Researcher: Which surface of the target does the binder cover? The target is an Fe-S-cluster oxidoreductase from Methanocella, and the binder is a 77-residue helical minibinder.

Target: MGCPSTSFFEKCKKCKACCRAASSFVRIYVCRHEEDLIKLLRADGMDEAYITVPPSASCRFLGDDGCILGDIKPFQCRLYPLLILSDGSLGLDPACTYSGEYISRLSDHSSDARRHLEAMKREAATLTDKERQLLSEWSRYVCDIVKLY

Starting binder: DFWREFYRFLDTFSKEERRAFYRIMNEFFDYALREGRRFGSQRDFFEAFLEYAAERDDNPEMWNALERFAEDYFRNQ

Modelled complex:
Amino acid sequence: MGCPSTSFFEKCKKCKACCRAASSFVRIYVCRHEEDLIKLLRADGMDEAYITVPPSASCRFLGDDGCILGDIKPFQCRLYPLLILSDGSLGLDPACTYSGEYISRLSDHSSDARRHLEAMKREAATLTDKERQLLSEWSRYVCDIVKLY
Amino acid sequence: DFWREFYRFLDTFSKEERRAFYRIMNEFFDYALREGRRFGSQRDFFEAFLEYAAERDDNPEMWNALERFAEDYFRNQ
Repeated sequence: MGCPSTSFFEKCKKCKACCRAASSFVRIYVCRHEEDLIKLLRADGMDEAYITVPPSASCRFLGDDGCILGDIKPFQCRLYPLLILSDGSLGLDPACTYSGEYISRLSDHSSDARRHLEAMKREAATLTDKERQLLSEWSRYVCDIVKLY
Repeated sequence: DFWREFYRFLDTFSKEERRAFYRIMNEFFDYALREGRRFGSQRDFFEAFLEYAAERDDNPEMWNALERFAEDYFRNQ
């Protein structure tokens, strides 16, 4: 028996796929509790409520070694491959390269995936109903979402 | 890529102008979602966005400069 040595977070740094928009744009909502991120966006003269990625673009915060926002990257980005669904429950985006591994690890209560899921549920509990609604608007464009609840 | 160079150009504008740009882009995203708009290319998206912006902002100098930048970029494709 062995746990994988590489966390899904470290794999995301190398993959970068979810930081690029395809034929549709991506809009990342900045939650009210993300105070350090809001402060940075304000200082840079950017919209404090949304980070937008136009079609066929990479996110402007995507650097050579992954997201340059580090620990303060948006909740929506830290949540992925998890998604907030329109009914407020969590789903998983099967398009992420690591979703199969993520799902397979959830039965192990000590796994990185289980810890991530539980941490994201706790953070999601701090959201207002309106914020959940805003975060869920992008789930409508994701095919074959794996519902977790 | 277009957006990387475009953002570098946008950074030469004032914070107030950049804030207006991002506000209007976000409003355009809401509009596009409501209308079910899809875009075949970066050029198609940007042209539609500039048309939308021209109707909603009083700063023609900024928007004209952004339009010229995009035209020059796509001409040299």

Modeller: It covers mostly loops and short strands. Target F25, T52, P54 and P55 form a largely nonpolar patch that meets binder M25, F29 and F45. Nearby, target R27 pairs with binder N26 and D30, and target R60 with binder D11 and Y22. Every structure and binding outcome here is computed, not measured.

Researcher: The first step is K15R/R23L/L33A. Binder K15 hydrogen-bonds to the target's A43 backbone and touches its G45, R23 grazes target D47, and L33 rests on target F25 and Y141. What would you expect this to do to binding?

Modeller: Probably weaken it. The variant has no reliable placement on the target, so no single substitution can be blamed. The starting design remains the baseline.

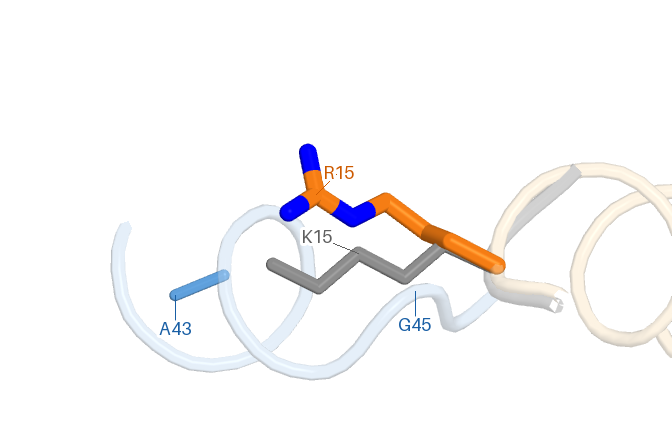
K15R is overlaid on the earlier design's pose near target A43 and G45, with the old side chain gray, the new one orange and target residues blue. Here and below, any dashes link polar atoms that lie close in one sampled model; the discussion ignores those that don't recur across predictions.

Researcher: Binder D1, at the tip of the chain, has no lasting target contact. Can I order D1E without losing binding?

Modeller: Yes, predicted binding holds steady. E1 keeps the charge and also stays clear of the target. The baseline stands.

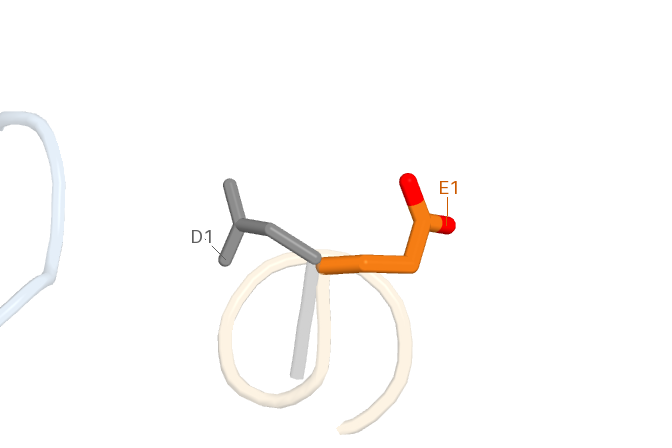
D1E is shown with no target residue close enough to draw.

Researcher: K15L/Q42A replaces that same lysine, along with binder Q42, which touches target S56 and hydrogen-bonds to its backbone. Keep or toss?

Modeller: Keep; predicted binding improves, making this the baseline. L15 only brushes target A43, D44 and G45, and A42 target P55 and S56. Binder N26 trades a hydrogen bond to target R27 for one to T52, while binder F39 gains a backbone bond to target S23 and contact with P55. Shorter side chains may let the binder settle differently, though neither substitution is isolated.

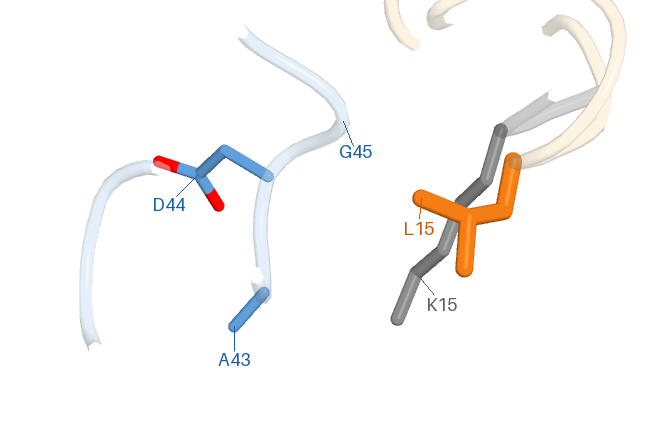
K15L is shown beside target A43, D44 and G45.

Researcher: Is F39Y, at the phenylalanine now meeting target S23 and P55, worse than the baseline?

Modeller: No, they're predicted to be comparable. Y39 keeps both interactions, so the hydroxyl seems merely tolerated. F39 stays.

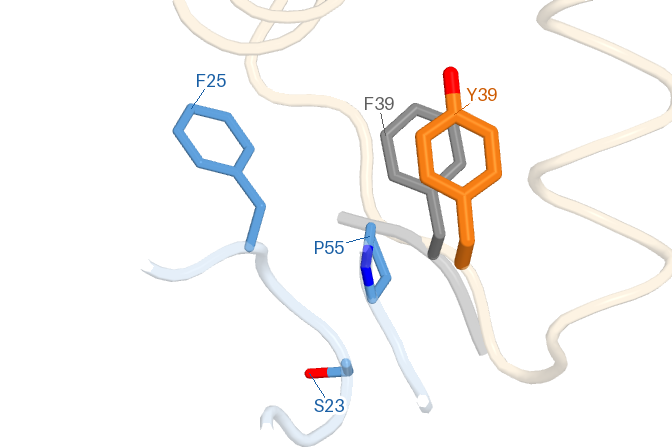
F39Y is shown with target S23, F25 and P55.

Researcher: Binder R37 sits in a loop without a stable target contact. True or false: R37L would outperform the baseline.

Modeller: False, they tie in the predictions. Leucine finds no partner either, so R37 stays.

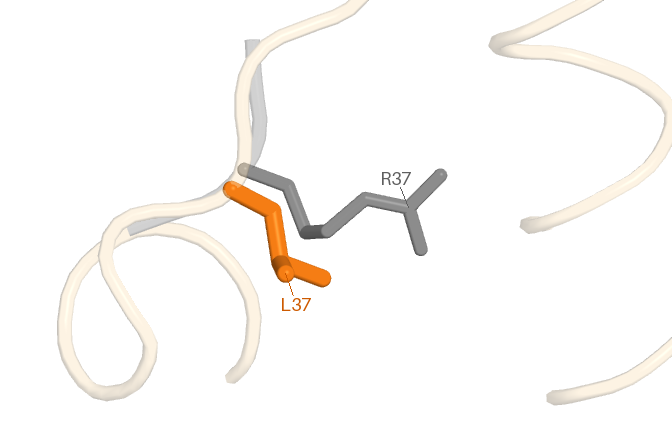
R37L is shown with no target residue within drawing range.

Researcher: What would you expect from L15N/N26Y/F29Y? Binder L15 skims target A43 to G45, N26 hydrogen-bonds with target R27, D47 and T52, and F29 lies against target F25 and T52.

Modeller: Probably much weaker binding, and no dependable bound arrangement emerges. A bulky ring at 26 or a hydroxyl at 29 could disrupt the interface's center, but the substitutions can't be separated. The baseline stands.

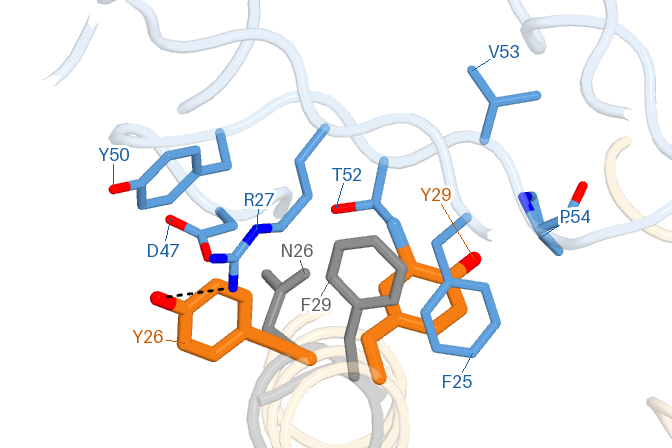
F29Y and N26Y are shown among target F25, R27, D47, Y50, T52 and P54.

Researcher: In this baseline, binder D1 just reaches target S58. Can I safely order D1E?

Modeller: Yes, binding should be about the same. The longer E1 hydrogen-bonds to the target's S58 backbone, but a bond from a flexible chain end is probably worth little. D1 stays.

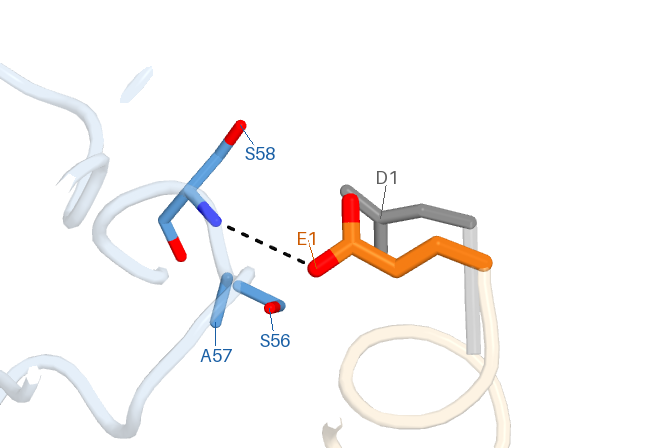
D1E is shown near target S56, A57 and S58.

Researcher: Binder F28, in the second helix, has no consistent target contact. F28L: keep or toss?

Modeller: Keep; modelled binding improves, so this becomes the baseline. L28 touches target F25. Binder M25 gains contact with target P54, R38 with target S23, and N26 a hydrogen bond to target R27. The smaller, still hydrophobic side chain may let the helix fit more closely.

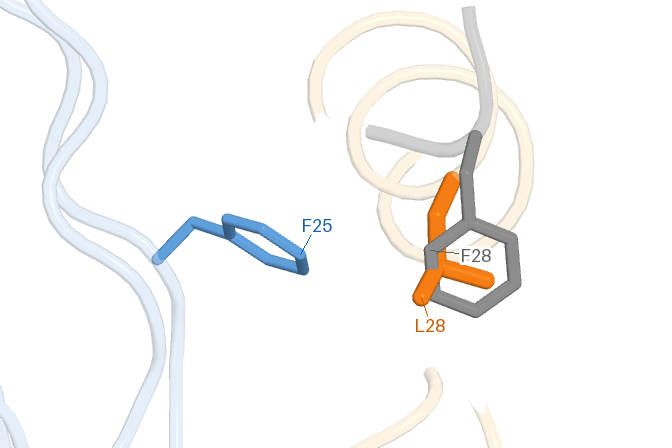
F28L is shown beside target F25.

Researcher: Binder D1 is now free of the target, while A32 rests against target F25. Is D1E/A32S worse than the baseline?

Modeller: No, the predictions are comparable. E1 hydrogen-bonds to target S58, and S32 still meets target F25, presumably being small enough to fit. Neither is adopted.

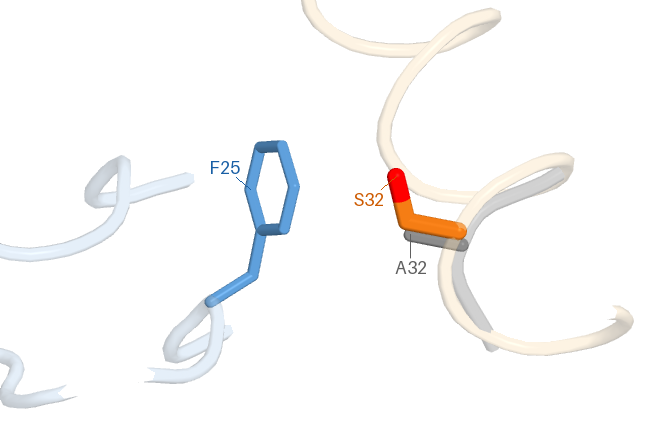
A32S is shown against target F25.

Researcher: Binder N26 hydrogen-bonds to target R27 and T52, and L33 no longer holds a target contact. True or false: N26I/L33Y would outperform the baseline.

Modeller: False, it's predicted to do far worse, with no credible docking. Isoleucine can't supply asparagine's side-chain hydrogen bonds, a plausible cause, though Y33 may contribute. Both are dropped.

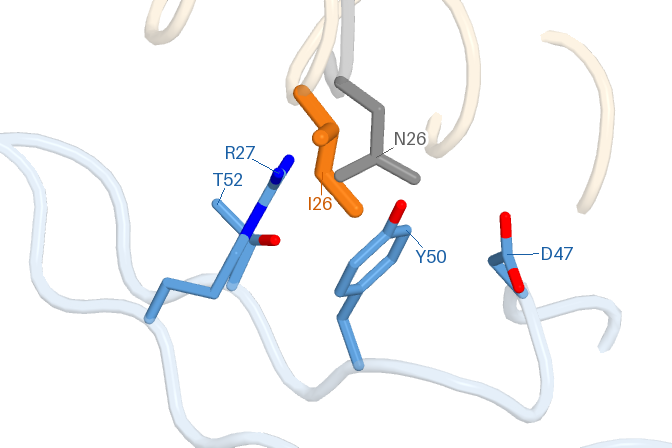
N26I is overlaid on the earlier design's pose among target R27, D47, Y50 and T52.

Researcher: D1E/L33M/N76R changes binder residues that all lack steady target contacts. What would you expect for binding?

Modeller: Probably a strengthening, and this becomes the baseline. The new residues don't engage the target either. Binder N26 gains contact with target Y50, and D30 loses its salt bridge to target R27. The contacts don't explain the gain, and no substitution can take individual credit.

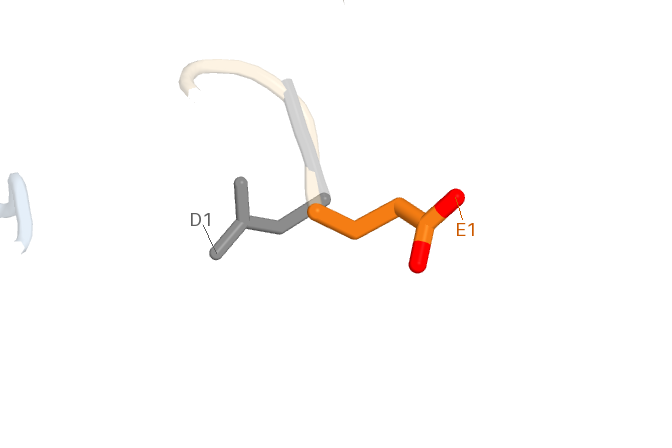
D1E is shown without any target residue near enough to include.

Researcher: Binder S41, in a loop, grazes target S56. Can I order S41G without losing binding?

Modeller: Yes, binding should hold. Glycine grazes the same residue, suggesting the hydroxyl adds little. S41 stays.

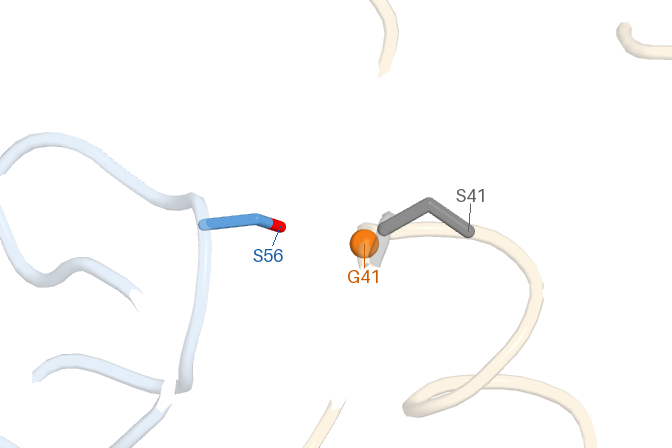
S41G is shown next to target S56.

Researcher: Binder F39 still has its backbone bond to target S23 and its ring on target P55. F39T: keep or toss?

Modeller: Toss; predicted binding worsens. The backbone bond survives, but target P55 loses both this residue and binder F45. Binder M25 and R38 also lose packing, despite new polar contacts elsewhere. Since tyrosine is tolerated, an aromatic ring against the proline seems to matter.

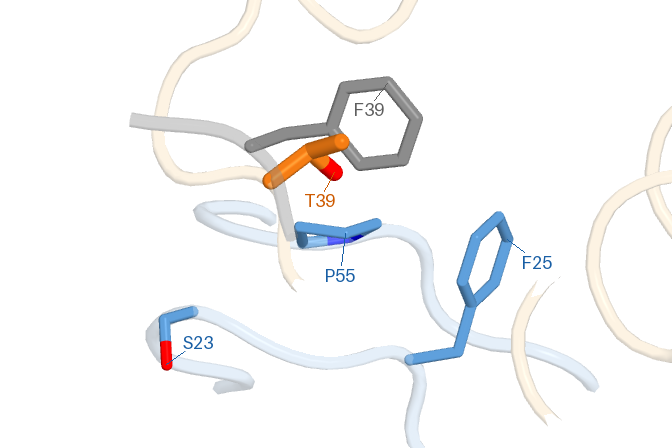
F39T is shown with target S23, F25 and P55.

Researcher: Binder R19 lies against target G45. Is R19L worse than the baseline?

Modeller: Yes, it's predicted to be worse, so R19 stays. L19 touches target G45 and M46, but binder R4 loses a salt bridge to target D64, and N26 leaves target Y50. Arginine's charge may suit a region flanked by target D44 and D47, although it makes no salt bridge there.

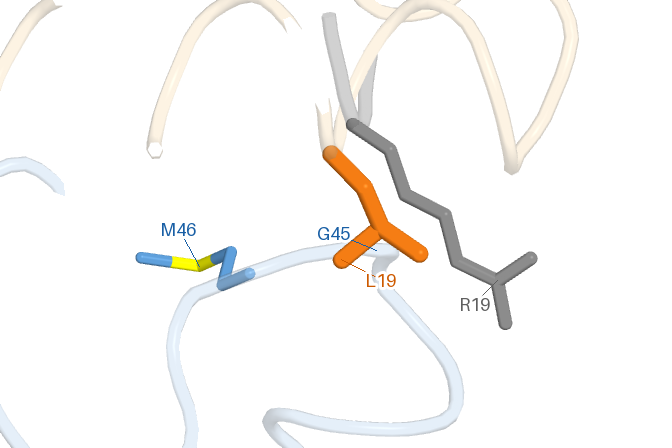
R19L is shown beside target G45 and M46.

Researcher: Binder A32 touches target F25, and S41 skims target S56. True or false: A32S/S41G would outperform the baseline.

Modeller: False, the computed result is a tie. Both contacts persist with these small replacements, and the baseline stands.

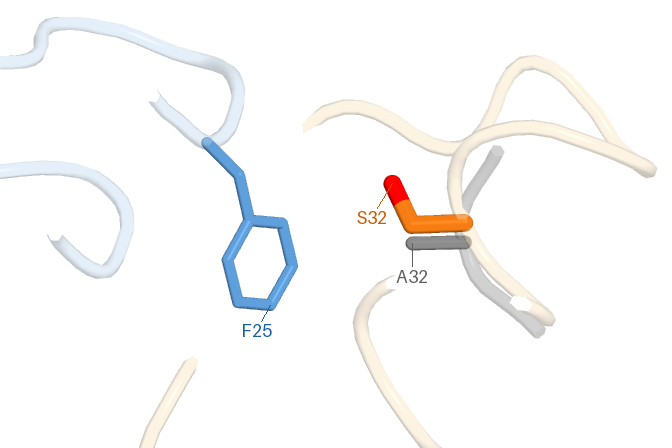
A32S is shown next to target F25.

Researcher: Binder M25 nestles against target F25 and P54. What would you expect M25I to do?

Modeller: Probably strengthen binding, so it becomes the baseline. I25 rests on target T52 instead, and binder R4 swaps its salt bridge with target D64 for a hydrogen bond to the target's L62 backbone. A stiffer, branched hydrophobic side chain may fit this patch better.

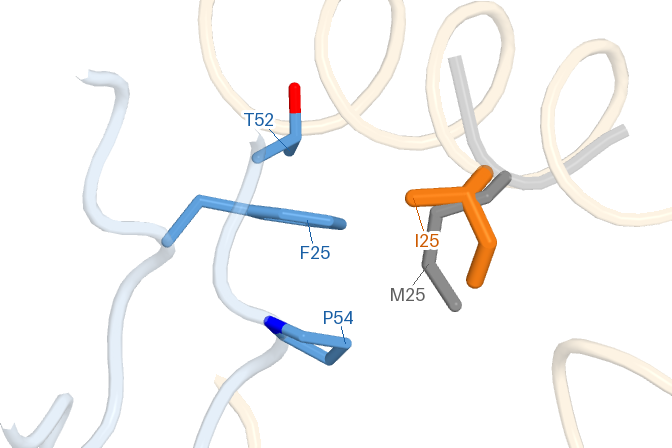
M25I is shown among target F25, T52 and P54.

Researcher: Binder W3 covers target P54 and A57, N26 bonds to target R27 and T52 while touching Y50, and G40 has no regular partner. Can I order W3M/N26D/G40S without losing binding?

Modeller: No, binding likely drops, so the baseline stands. M3 keeps only target A57, and S40 brushes target S56. D26 forms a salt bridge with target R27 and a hydrogen bond with Y50, but sits near the negative D47. Repulsion or lost proline coverage could be responsible; this step can't distinguish them.

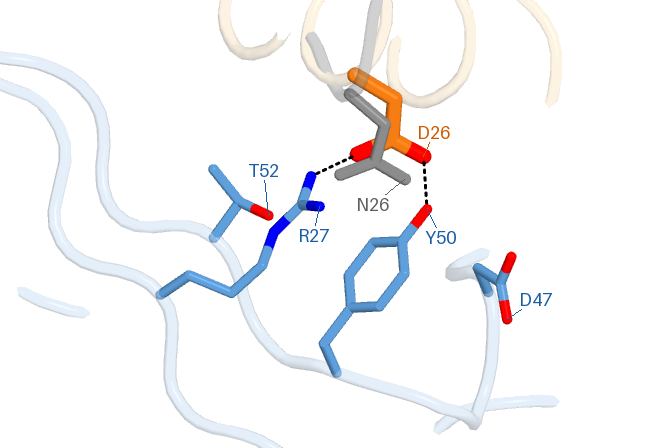
N26D is shown among target R27, D47, Y50 and T52.

Researcher: Binder F45, in the third helix, contacts target F25, P54 and P55. F45Y: keep or toss?

Modeller: Toss; predicted binding is far worse. Y45 touches the same residues, but binder A42 loses its backbone hydrogen bond to target S56, and salt bridges gained elsewhere don't compensate. The hydroxyl probably fits poorly in this snug, nonpolar spot.

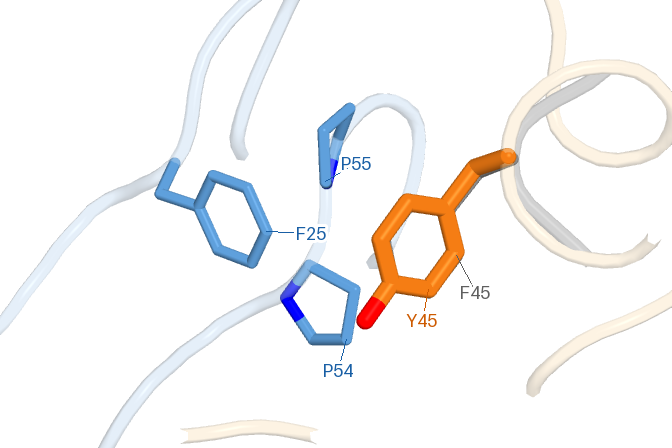
F45Y is shown against target F25, P54 and P55.

Researcher: Binder I25 sits on target T52. Is I25Q worse than the baseline?

Modeller: Yes, far worse in the predictions, so I25 stays. Q25 only skims target F25, T52 and P54. Binder F29 loses target T52, and A42 its bond to target S56. With methionine workable and isoleucine better, this site appears to need a hydrophobic side chain.

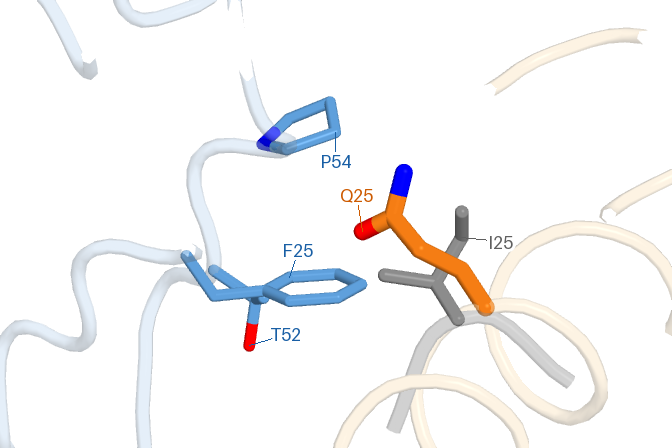
I25Q is shown near target F25, T52 and P54.

Researcher: Which design is best overall?

Modeller: The one carrying D1E/K15L/M25I/F28L/L33M/Q42A/N76R. Its interface is confidently modelled, and its predicted binding is far better than the starting design's.

Final binder: EFWREFYRFLDTFSLEERRAFYRIINELFDYAMREGRRFGSARDFFEAFLEYAAERDDNPEMWNALERFAEDYFRRQ

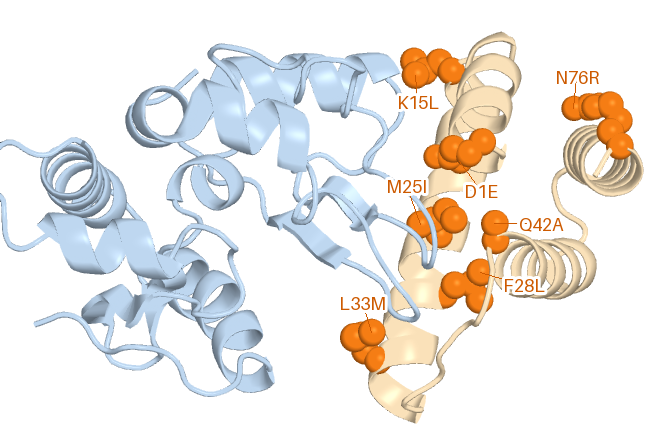
The final complex shows the target in pale blue and the binder in pale orange, with side chains that differ from the start as orange spheres.

Researcher: So what does this target want from a binder?

Modeller: The predictions favor hydrophobic coverage of target F25, T52, P54 and P55. On the binder, that means isoleucine at 25, phenylalanine at 45, an aromatic ring at 39 and leucine rather than phenylalanine at 28. Binder W3 and F29 also cover this patch, though neither is varied alone.

Around it, the favored design has binder N26 hydrogen-bonding to target R27 and T52, D11 and Y22 holding target R60, and R19 by target G45. Every variant replacing N26 fares worse, always with other substitutions present. Binder positions 32, 37 and 41 tolerate the replacements tried.

The predictions argue against glutamine at 25, tyrosine at 45, threonine at 39 and leucine at 19. Preserving the nonpolar fit appears to matter more than adding salt bridges or hydrogen bonds at the edges.